Side-chain preferences of a minibinder against a type VII secretion-associated protein

The target is a type VII secretion-associated protein from Corynebacterium bovis, or possibly one domain of it. Its site spans a face of β-strands, a neighbouring helix and the surrounding loops.

Target sequence: MTVPGWRLTDVAGRRETWVSDDPGMRVIIAATNVPVRSQDALDTAVLDALAAASDLTVTGTGPVRYEERFPGSLTAWTVRFIDGAQVSVGCQYREATEERRRACEAVTWTVVKR

Starting binder, 67 residues with three helices: MIYELFKKQAKEIGDIDEEDIKEIMKKFEKAVKRKKLNGASLIILLFLIILAFYPEKSYRRWRRWRR

The two are predicted to dock like this:
Amino acid sequence: MTVPGWRLTDVAGRRETWVSDDPGMRVIIAATNVPVRSQDALDTAVLDALAAASDLTVTGTGPVRYEERFPGSLTAWTVRFIDGAQVSVGCQYREATEERRRACEAVTWTVVKR
Amino acid sequence: MIYELFKKQAKEIGDIDEEDIKEIMKKFEKAVKRKKLNGASLIILLFLIILAFYPEKSYRRWRRWRR
Repeated sequence: MTVPGWRLTDVAGRRETWVSDDPGMRVIIAATNVPVRSQDALDTAVLDALAAASDLTVTGTGPVRYEERFPGSLTAWTVRFIDGAQVSVGCQYREATEERRRACEAVTWTVVKR
Repeated sequence: MIYELFKKQAKEIGDIDEEDIKEIMKKFEKAVKRKKLNGASLIILLFLIILAFYPEKSYRRWRRWRR
């Protein structure tokens, strides 16, 4: 994966963690193979899975976006279908400020597979 | 069969230990009792649960501590 303007700090299997100068946020990107063949099919399956889960808030579709809240942080996920794989782009914040949300949105638009 | 899928996906995310797998399995079982899901949705549910587990766990361990 490539995240222009950010620094790669950790890689494990198909998960990457990227940081900026802001110590209160980071980007987590994970890819996995899924038995779907389009963004629309992925969106349908993700929404079904999220409906089974209890702690997640859907915030958008096409692509599906959802948020997960923990004590002391929030993670906002965007679930993209890129080159035949599910690529989940997550932004974790200590506090979800407008500036951090804008930075996250910019990242989710610029993530590419190489 | 389900356990092997858990191990495979956890390995692809990385940084998931045996205790994490037990907790992930509990959450997966609870979710599948809520709603009957097809095969694709089950695989995706598992991945979502594993991936959700990572930010909280890795954030708490993010404190880099020397030995």

All structures are modelled, and every statement about binding is a prediction from the computed interface, not a measurement. Each design is made from, and compared with, the best so far, called the baseline. Substitutions, and residues not marked as the target's, belong to the binder.

The first design combines Ile44→Lys and Tyr59→His, both in helix 3, and predicted affinity falls sharply. Ile44 rests against target Val34, Ala45 and Val46, whereas Tyr59 only grazes the site. The variant cannot be placed reliably, but burying a charge in that nonpolar patch is a plausible cause.

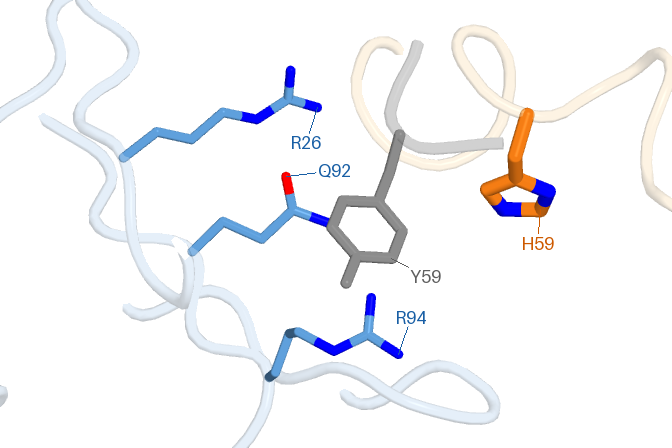
Tyr59→His, overlaid on the earlier pose near target Arg26, Gln92 and Arg94, with the old side chain gray, the new orange and target residues blue. The close-ups each come from a single predicted structure, whose polar contacts are dashed; only those that persist from model to model count as bonds in the text.

With Tyr54→Asp and Glu56→Tyr in helix 3, predicted affinity falls. In the baseline, Tyr54 hydrogen-bonds to target Arg15 and covers target Ile28, while Glu56 meets target Phe70. Aspartate probably cannot replace the ring's packing, although the new pose is uncertain.

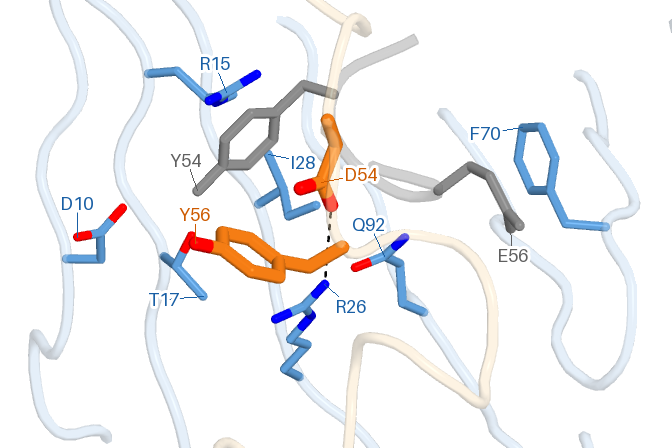
Tyr54→Asp and Glu56→Tyr near target Arg15, Ile28 and Phe70.

Leu48→Lys and Leu51→Glu, midway along helix 3, lower predicted affinity. Leu48 contacts target Leu50 and Tyr66, and Leu51 contacts target Ala30 and Trp77. No dependable pose emerges, but such hydrophobic surroundings probably compensate charged groups poorly for lost water.

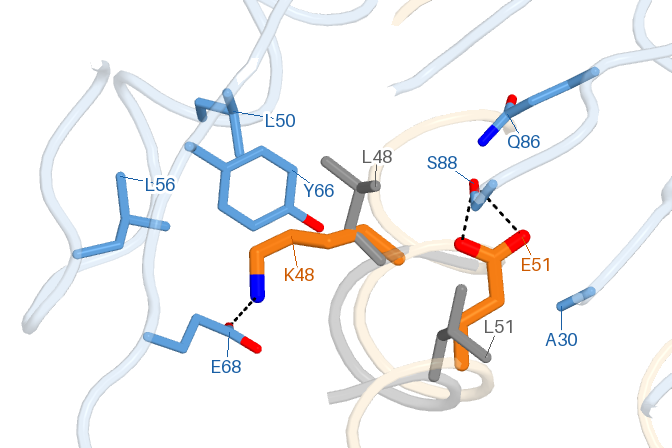
Leu48→Lys and Leu51→Glu near target Ala30, Leu50 and Tyr66.

Pairing Ile13→Ala in helix 1 with Arg34→Ile in helix 2 makes predicted affinity fall. Ile13 has only marginal contact, but Arg34 hydrogen-bonds to target Ser54 and the backbone of target Ala52. An isoleucine side chain cannot form these bonds, a possible explanation that the unresolved pose leaves open.

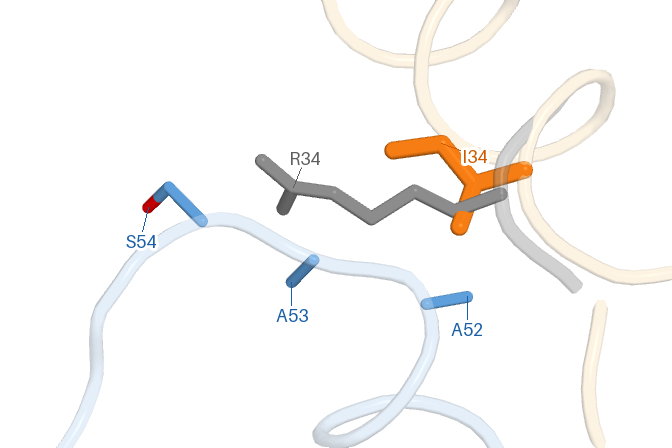
Arg34→Ile beside target Ala52, Ala53 and Ser54.

Ile44→Val and Trp62→Asp, in helix 3, leave predicted affinity about level. The shorter Val44 keeps target Ala45 and Val46 and exchanges target Val34 for Ala49. Asp62 replaces tryptophan's packing against target Arg26 with a salt bridge. The changes may be neutral or may cancel, and the baseline stands.

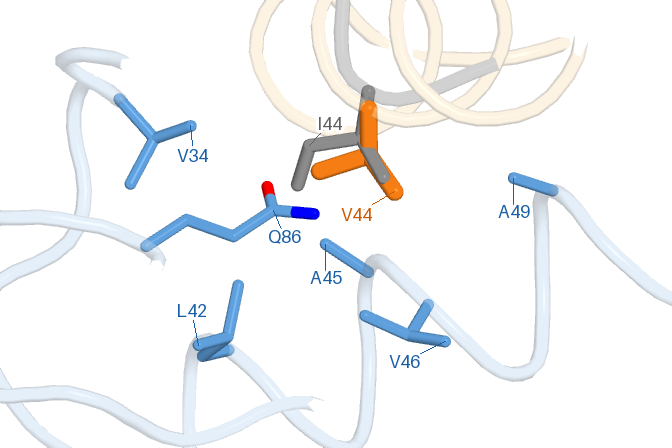
Ile44→Val among target Val34, Ala45, Val46 and Ala49.

For Lys35→Trp and Arg60→Pro, predicted affinity falls steeply. Lys35, in the loop after helix 2, lies against target Ala51 and Ala52, while Arg60 has no lasting partner. Tryptophan may crowd the site, or proline may disrupt helix 3; the variant has no trustworthy pose to distinguish them.

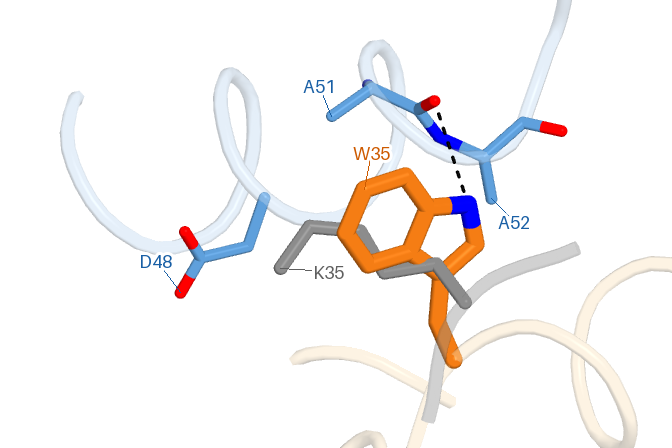
Lys35→Trp beside target Asp48, Ala51 and Ala52.

When Ile13→Val accompanies Ile44→Val, predicted affinity rises greatly. Val13 makes a backbone hydrogen bond to target Arg15, Val44 again reaches target Ala49, and Glu12 gains a salt bridge with target Arg14. Since Val44 brought no net gain alongside Asp62, Val13 may help by seating helix 1 better. Both valines enter the baseline.

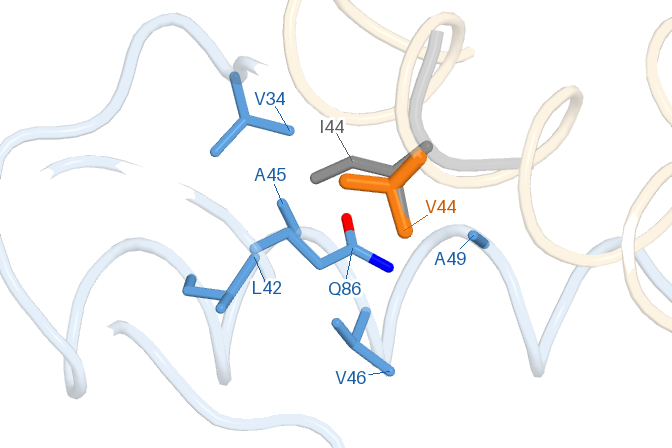
Ile44→Val facing target Ala45, Val46 and Ala49.

Glu12→Arg with Tyr54→Phe produces a large fall in predicted affinity. Glu12 ties helix 1 to the target through backbone bonds with Arg14 and Arg15, a salt bridge with Arg14 and a hydrogen bond to Thr32. Arginine loses all of these, plausibly through charge repulsion. Phe54, lacking a hydroxyl, gives up bonds to target Arg15 and Thr17.

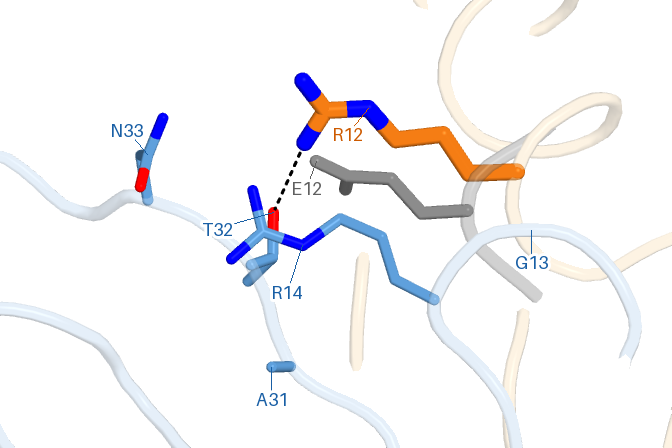
Glu12→Arg near target Gly13, Arg14 and Thr32.

With Leu48→Ile and Pro55→Val, predicted affinity rises. Ile48 preserves the contacts with target Leu50 and Tyr66. Val55 keeps target Phe70, trades target Ile28 for Trp77, and shifts its backbone bond from target Gln92 to Arg26. Removing proline may also steady helix 3. The pair is carried forward.

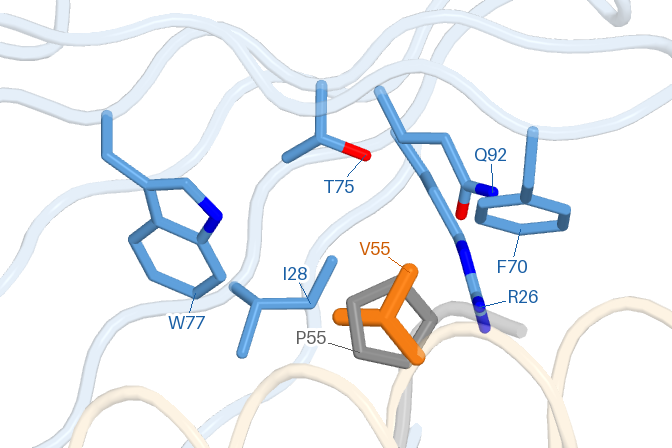
Pro55→Val among target Arg26, Phe70 and Trp77.

Further along helix 3, Ser58→Ala and Tyr59→Glu make little difference to predicted affinity. Hydrogen bonds to target Arg26 and the backbone of target Gly72 disappear, while Trp62 gains bonds to target Pro23 and Arg94, perhaps in compensation. Neither substitution is kept.

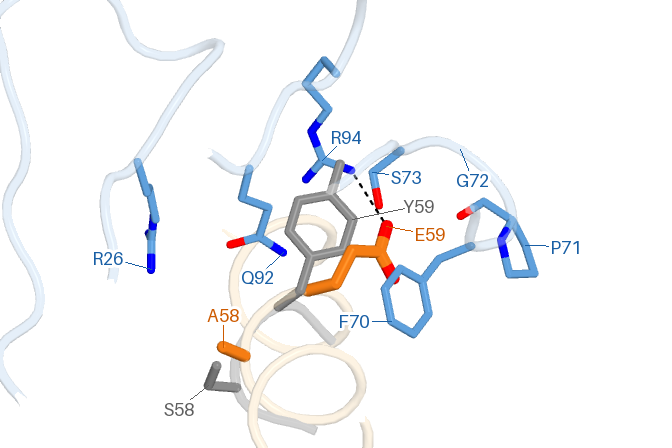
Tyr59→Glu and Ser58→Ala near target Arg26, Gly72 and Ser73.

Glu12→Gln plus Phe47→Tyr lowers predicted affinity. Glutamine still bonds to target Thr32 but loses the salt bridge to target Arg14 and the backbone bond to target Arg15. Tyr47, in helix 3, remains over target Ala30, Ala31 and Thr32 and adds a hydrogen bond, so the missing charge seems the likelier cause.

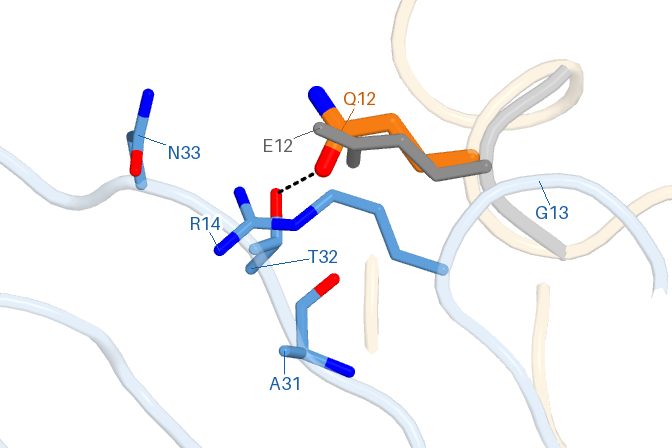
Glu12→Gln beside target Arg14 and Thr32.

The next design joins Glu12→Arg to Leu51→Ile, and predicted affinity falls. The backbone bonds of residue 12 survive here, but a positive charge now sits beside target Arg14 in place of the salt bridge. Ile51 holds target Trp77 and releases target Ala30. Either change could contribute.

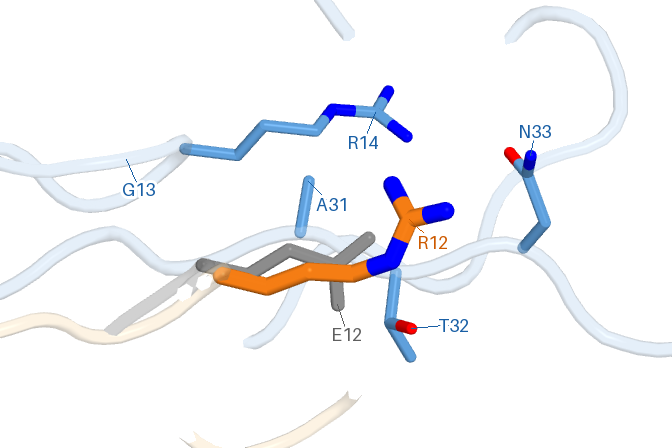
Glu12→Arg beside target Arg14, Thr32 and Asn33.

Under Glu12→Pro and Val55→Leu, predicted affinity falls markedly. Proline retains backbone contacts but forfeits the salt bridge and the bond to target Thr32. Leu55 extends to target Ile28 and Thr75 while losing its backbone bond to target Arg26. The wider packing apparently cannot offset the polar losses.

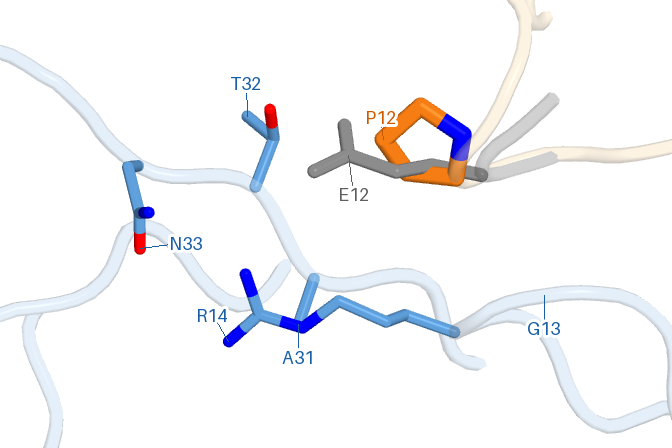
Glu12→Pro near target Arg14 and Thr32.

Combining Val13→Trp with Leu51→Ile brings a fall in predicted affinity. The indole lies on target Arg15 and Ala30, and Ile51 keeps both of leucine's partners. Glu12, however, loses its hold on target Arg14, suggesting that bulk at position 13 displaces its neighbour.

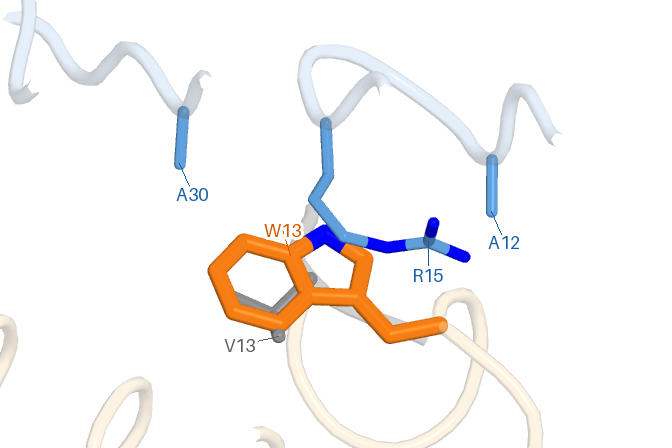
Val13→Trp near target Ala12, Arg15 and Ala30, with the old binder overlaid on the new pose.

Gly14→Glu, in the loop after helix 1, and Ser58→Phe send predicted affinity sharply down. Glu14 gains a salt bridge to target Arg15, but Phe58 leans on target Arg26 without serine's hydrogen bond, and Val55 loses its bond to that arginine too. Crowding or the loss of glycine's flexibility may be responsible.

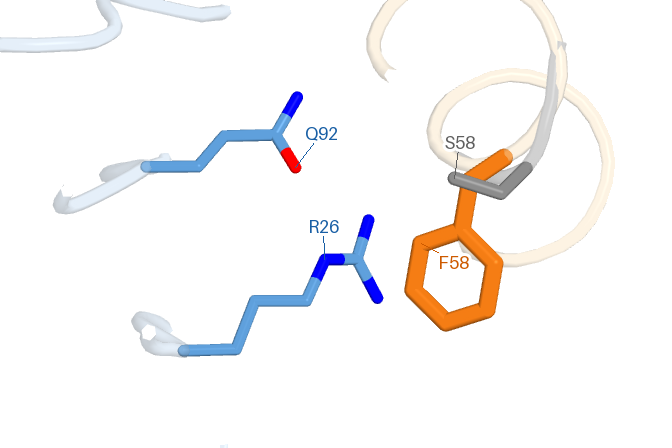
Ser58→Phe beside target Arg26 and Gln92.

With Met1→Ser at the N-terminus and Ile43→His in helix 3, predicted affinity rises. Residue 1 has no stable contact in either form, and histidine rests on target Pro35 as isoleucine does. Val44 regains target Ala45, but other contacts lapse, so the interface offers no clear explanation. Both substitutions join the baseline.

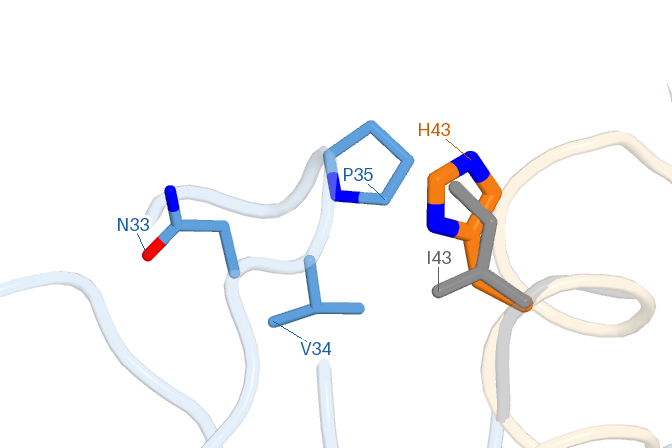
Ile43→His beside target Asn33, Val34 and Pro35.

After Tyr59→Glu and Arg66→Asn, predicted affinity is essentially unchanged. Glu59 exchanges the ring's broad packing for hydrogen bonds to target Ser73 and Gln92. Asn66 stays against target Pro23 and bonds to its backbone. This end of helix 3 appears tolerant, and the baseline stands.

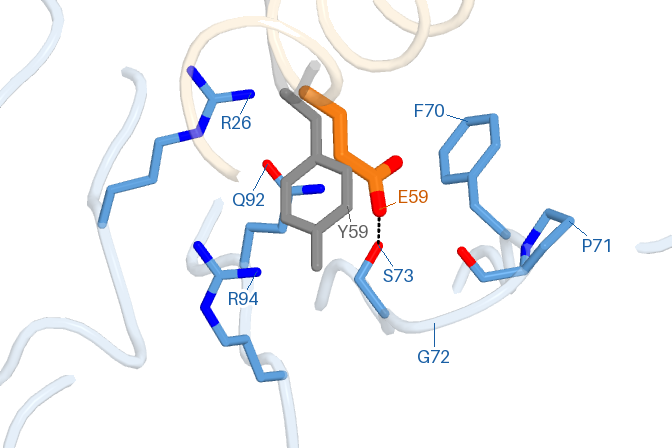
Tyr59→Glu among target Gly72, Ser73, Gln92 and Arg94.

Ser41→Trp and Ser58→Gln, both in helix 3, cause a steep fall in predicted affinity. Where Ser41 only skims the target helix, tryptophan covers its Ala45, Asp48, Ala49 and Ala52. Yet Gln58 loses the bond to target Arg26, and Asp15 its salt bridge to target Arg15, so the added bulk may shift the binder.

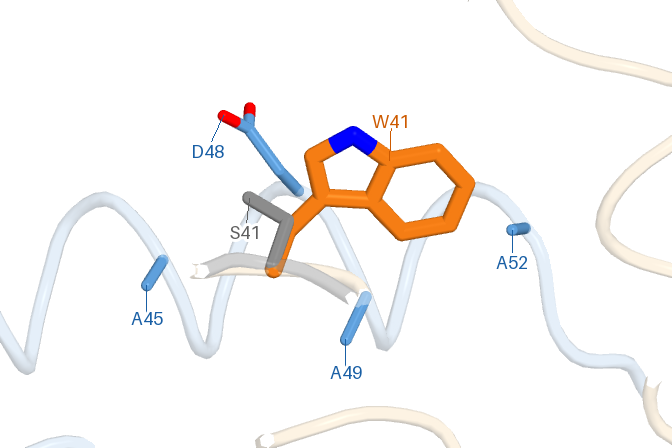
Ser41→Trp near target Ala45, Asp48, Ala49 and Ala52.

With Ile48→Ala and Tyr54→Phe, predicted affinity holds roughly steady. Alanine surrenders most contact with target Leu50 and Tyr66, while Phe54 loses its hydrogen bonds but stays on target Arg15 and Ile28. The pair is not adopted, but the hydroxyl seems dispensable, which points to Arg12 as the main liability in the earlier Phe54 design.

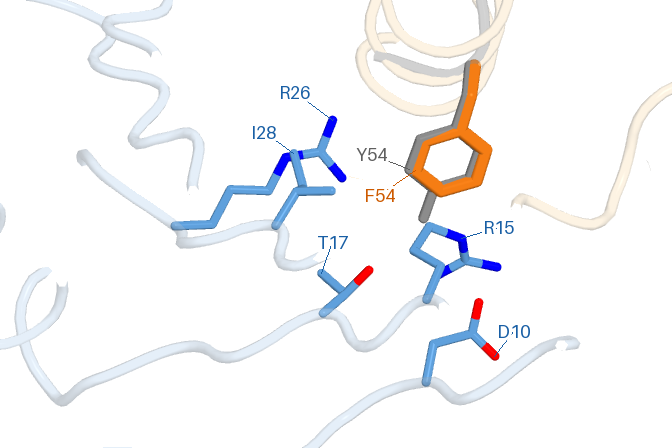
Tyr54→Phe near target Arg15, Thr17 and Ile28.

The best design overall carries Met1→Ser, Ile13→Val, Ile43→His, Ile44→Val, Leu48→Ile and Pro55→Val, and its predicted affinity is far above that of the starting binder.

Final sequence: SIYELFKKQAKEVGDIDEEDIKEIMKKFEKAVKRKKLNGASLHVLLFIIILAFYVEKSYRRWRRWRR

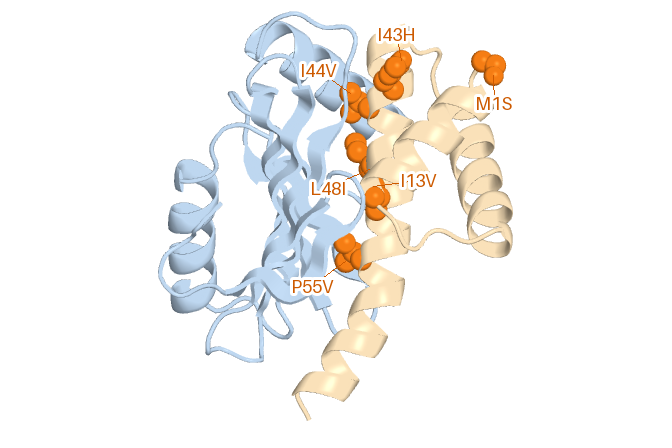
The final complex, with the target pale blue, the binder pale orange and side chains that differ from the start as orange spheres.

Because substitutions come in pairs, preferences at single positions remain inferences. The predictions favor an uncharged face on helix 3: valine at 44 against the target helix, an aromatic ring at 47 and leucine at 51 over the strands, a ring at 54 on target Arg15 and Ile28, and valine at 55 beside target Phe70 and Trp77. Position 48 accepts nonpolar side chains of different sizes, and histidine fits at 43. Around this core they favor glutamate at 12 opposite target Arg14, a compact valine at 13, arginine at 34 and a small residue at 58, while positions 59, 62 and 66 appear more permissive. They disfavor charges at 44, 48 and 51, loss of the acid at 12, and bulky side chains at 13, 41 and 58, even where these add contacts.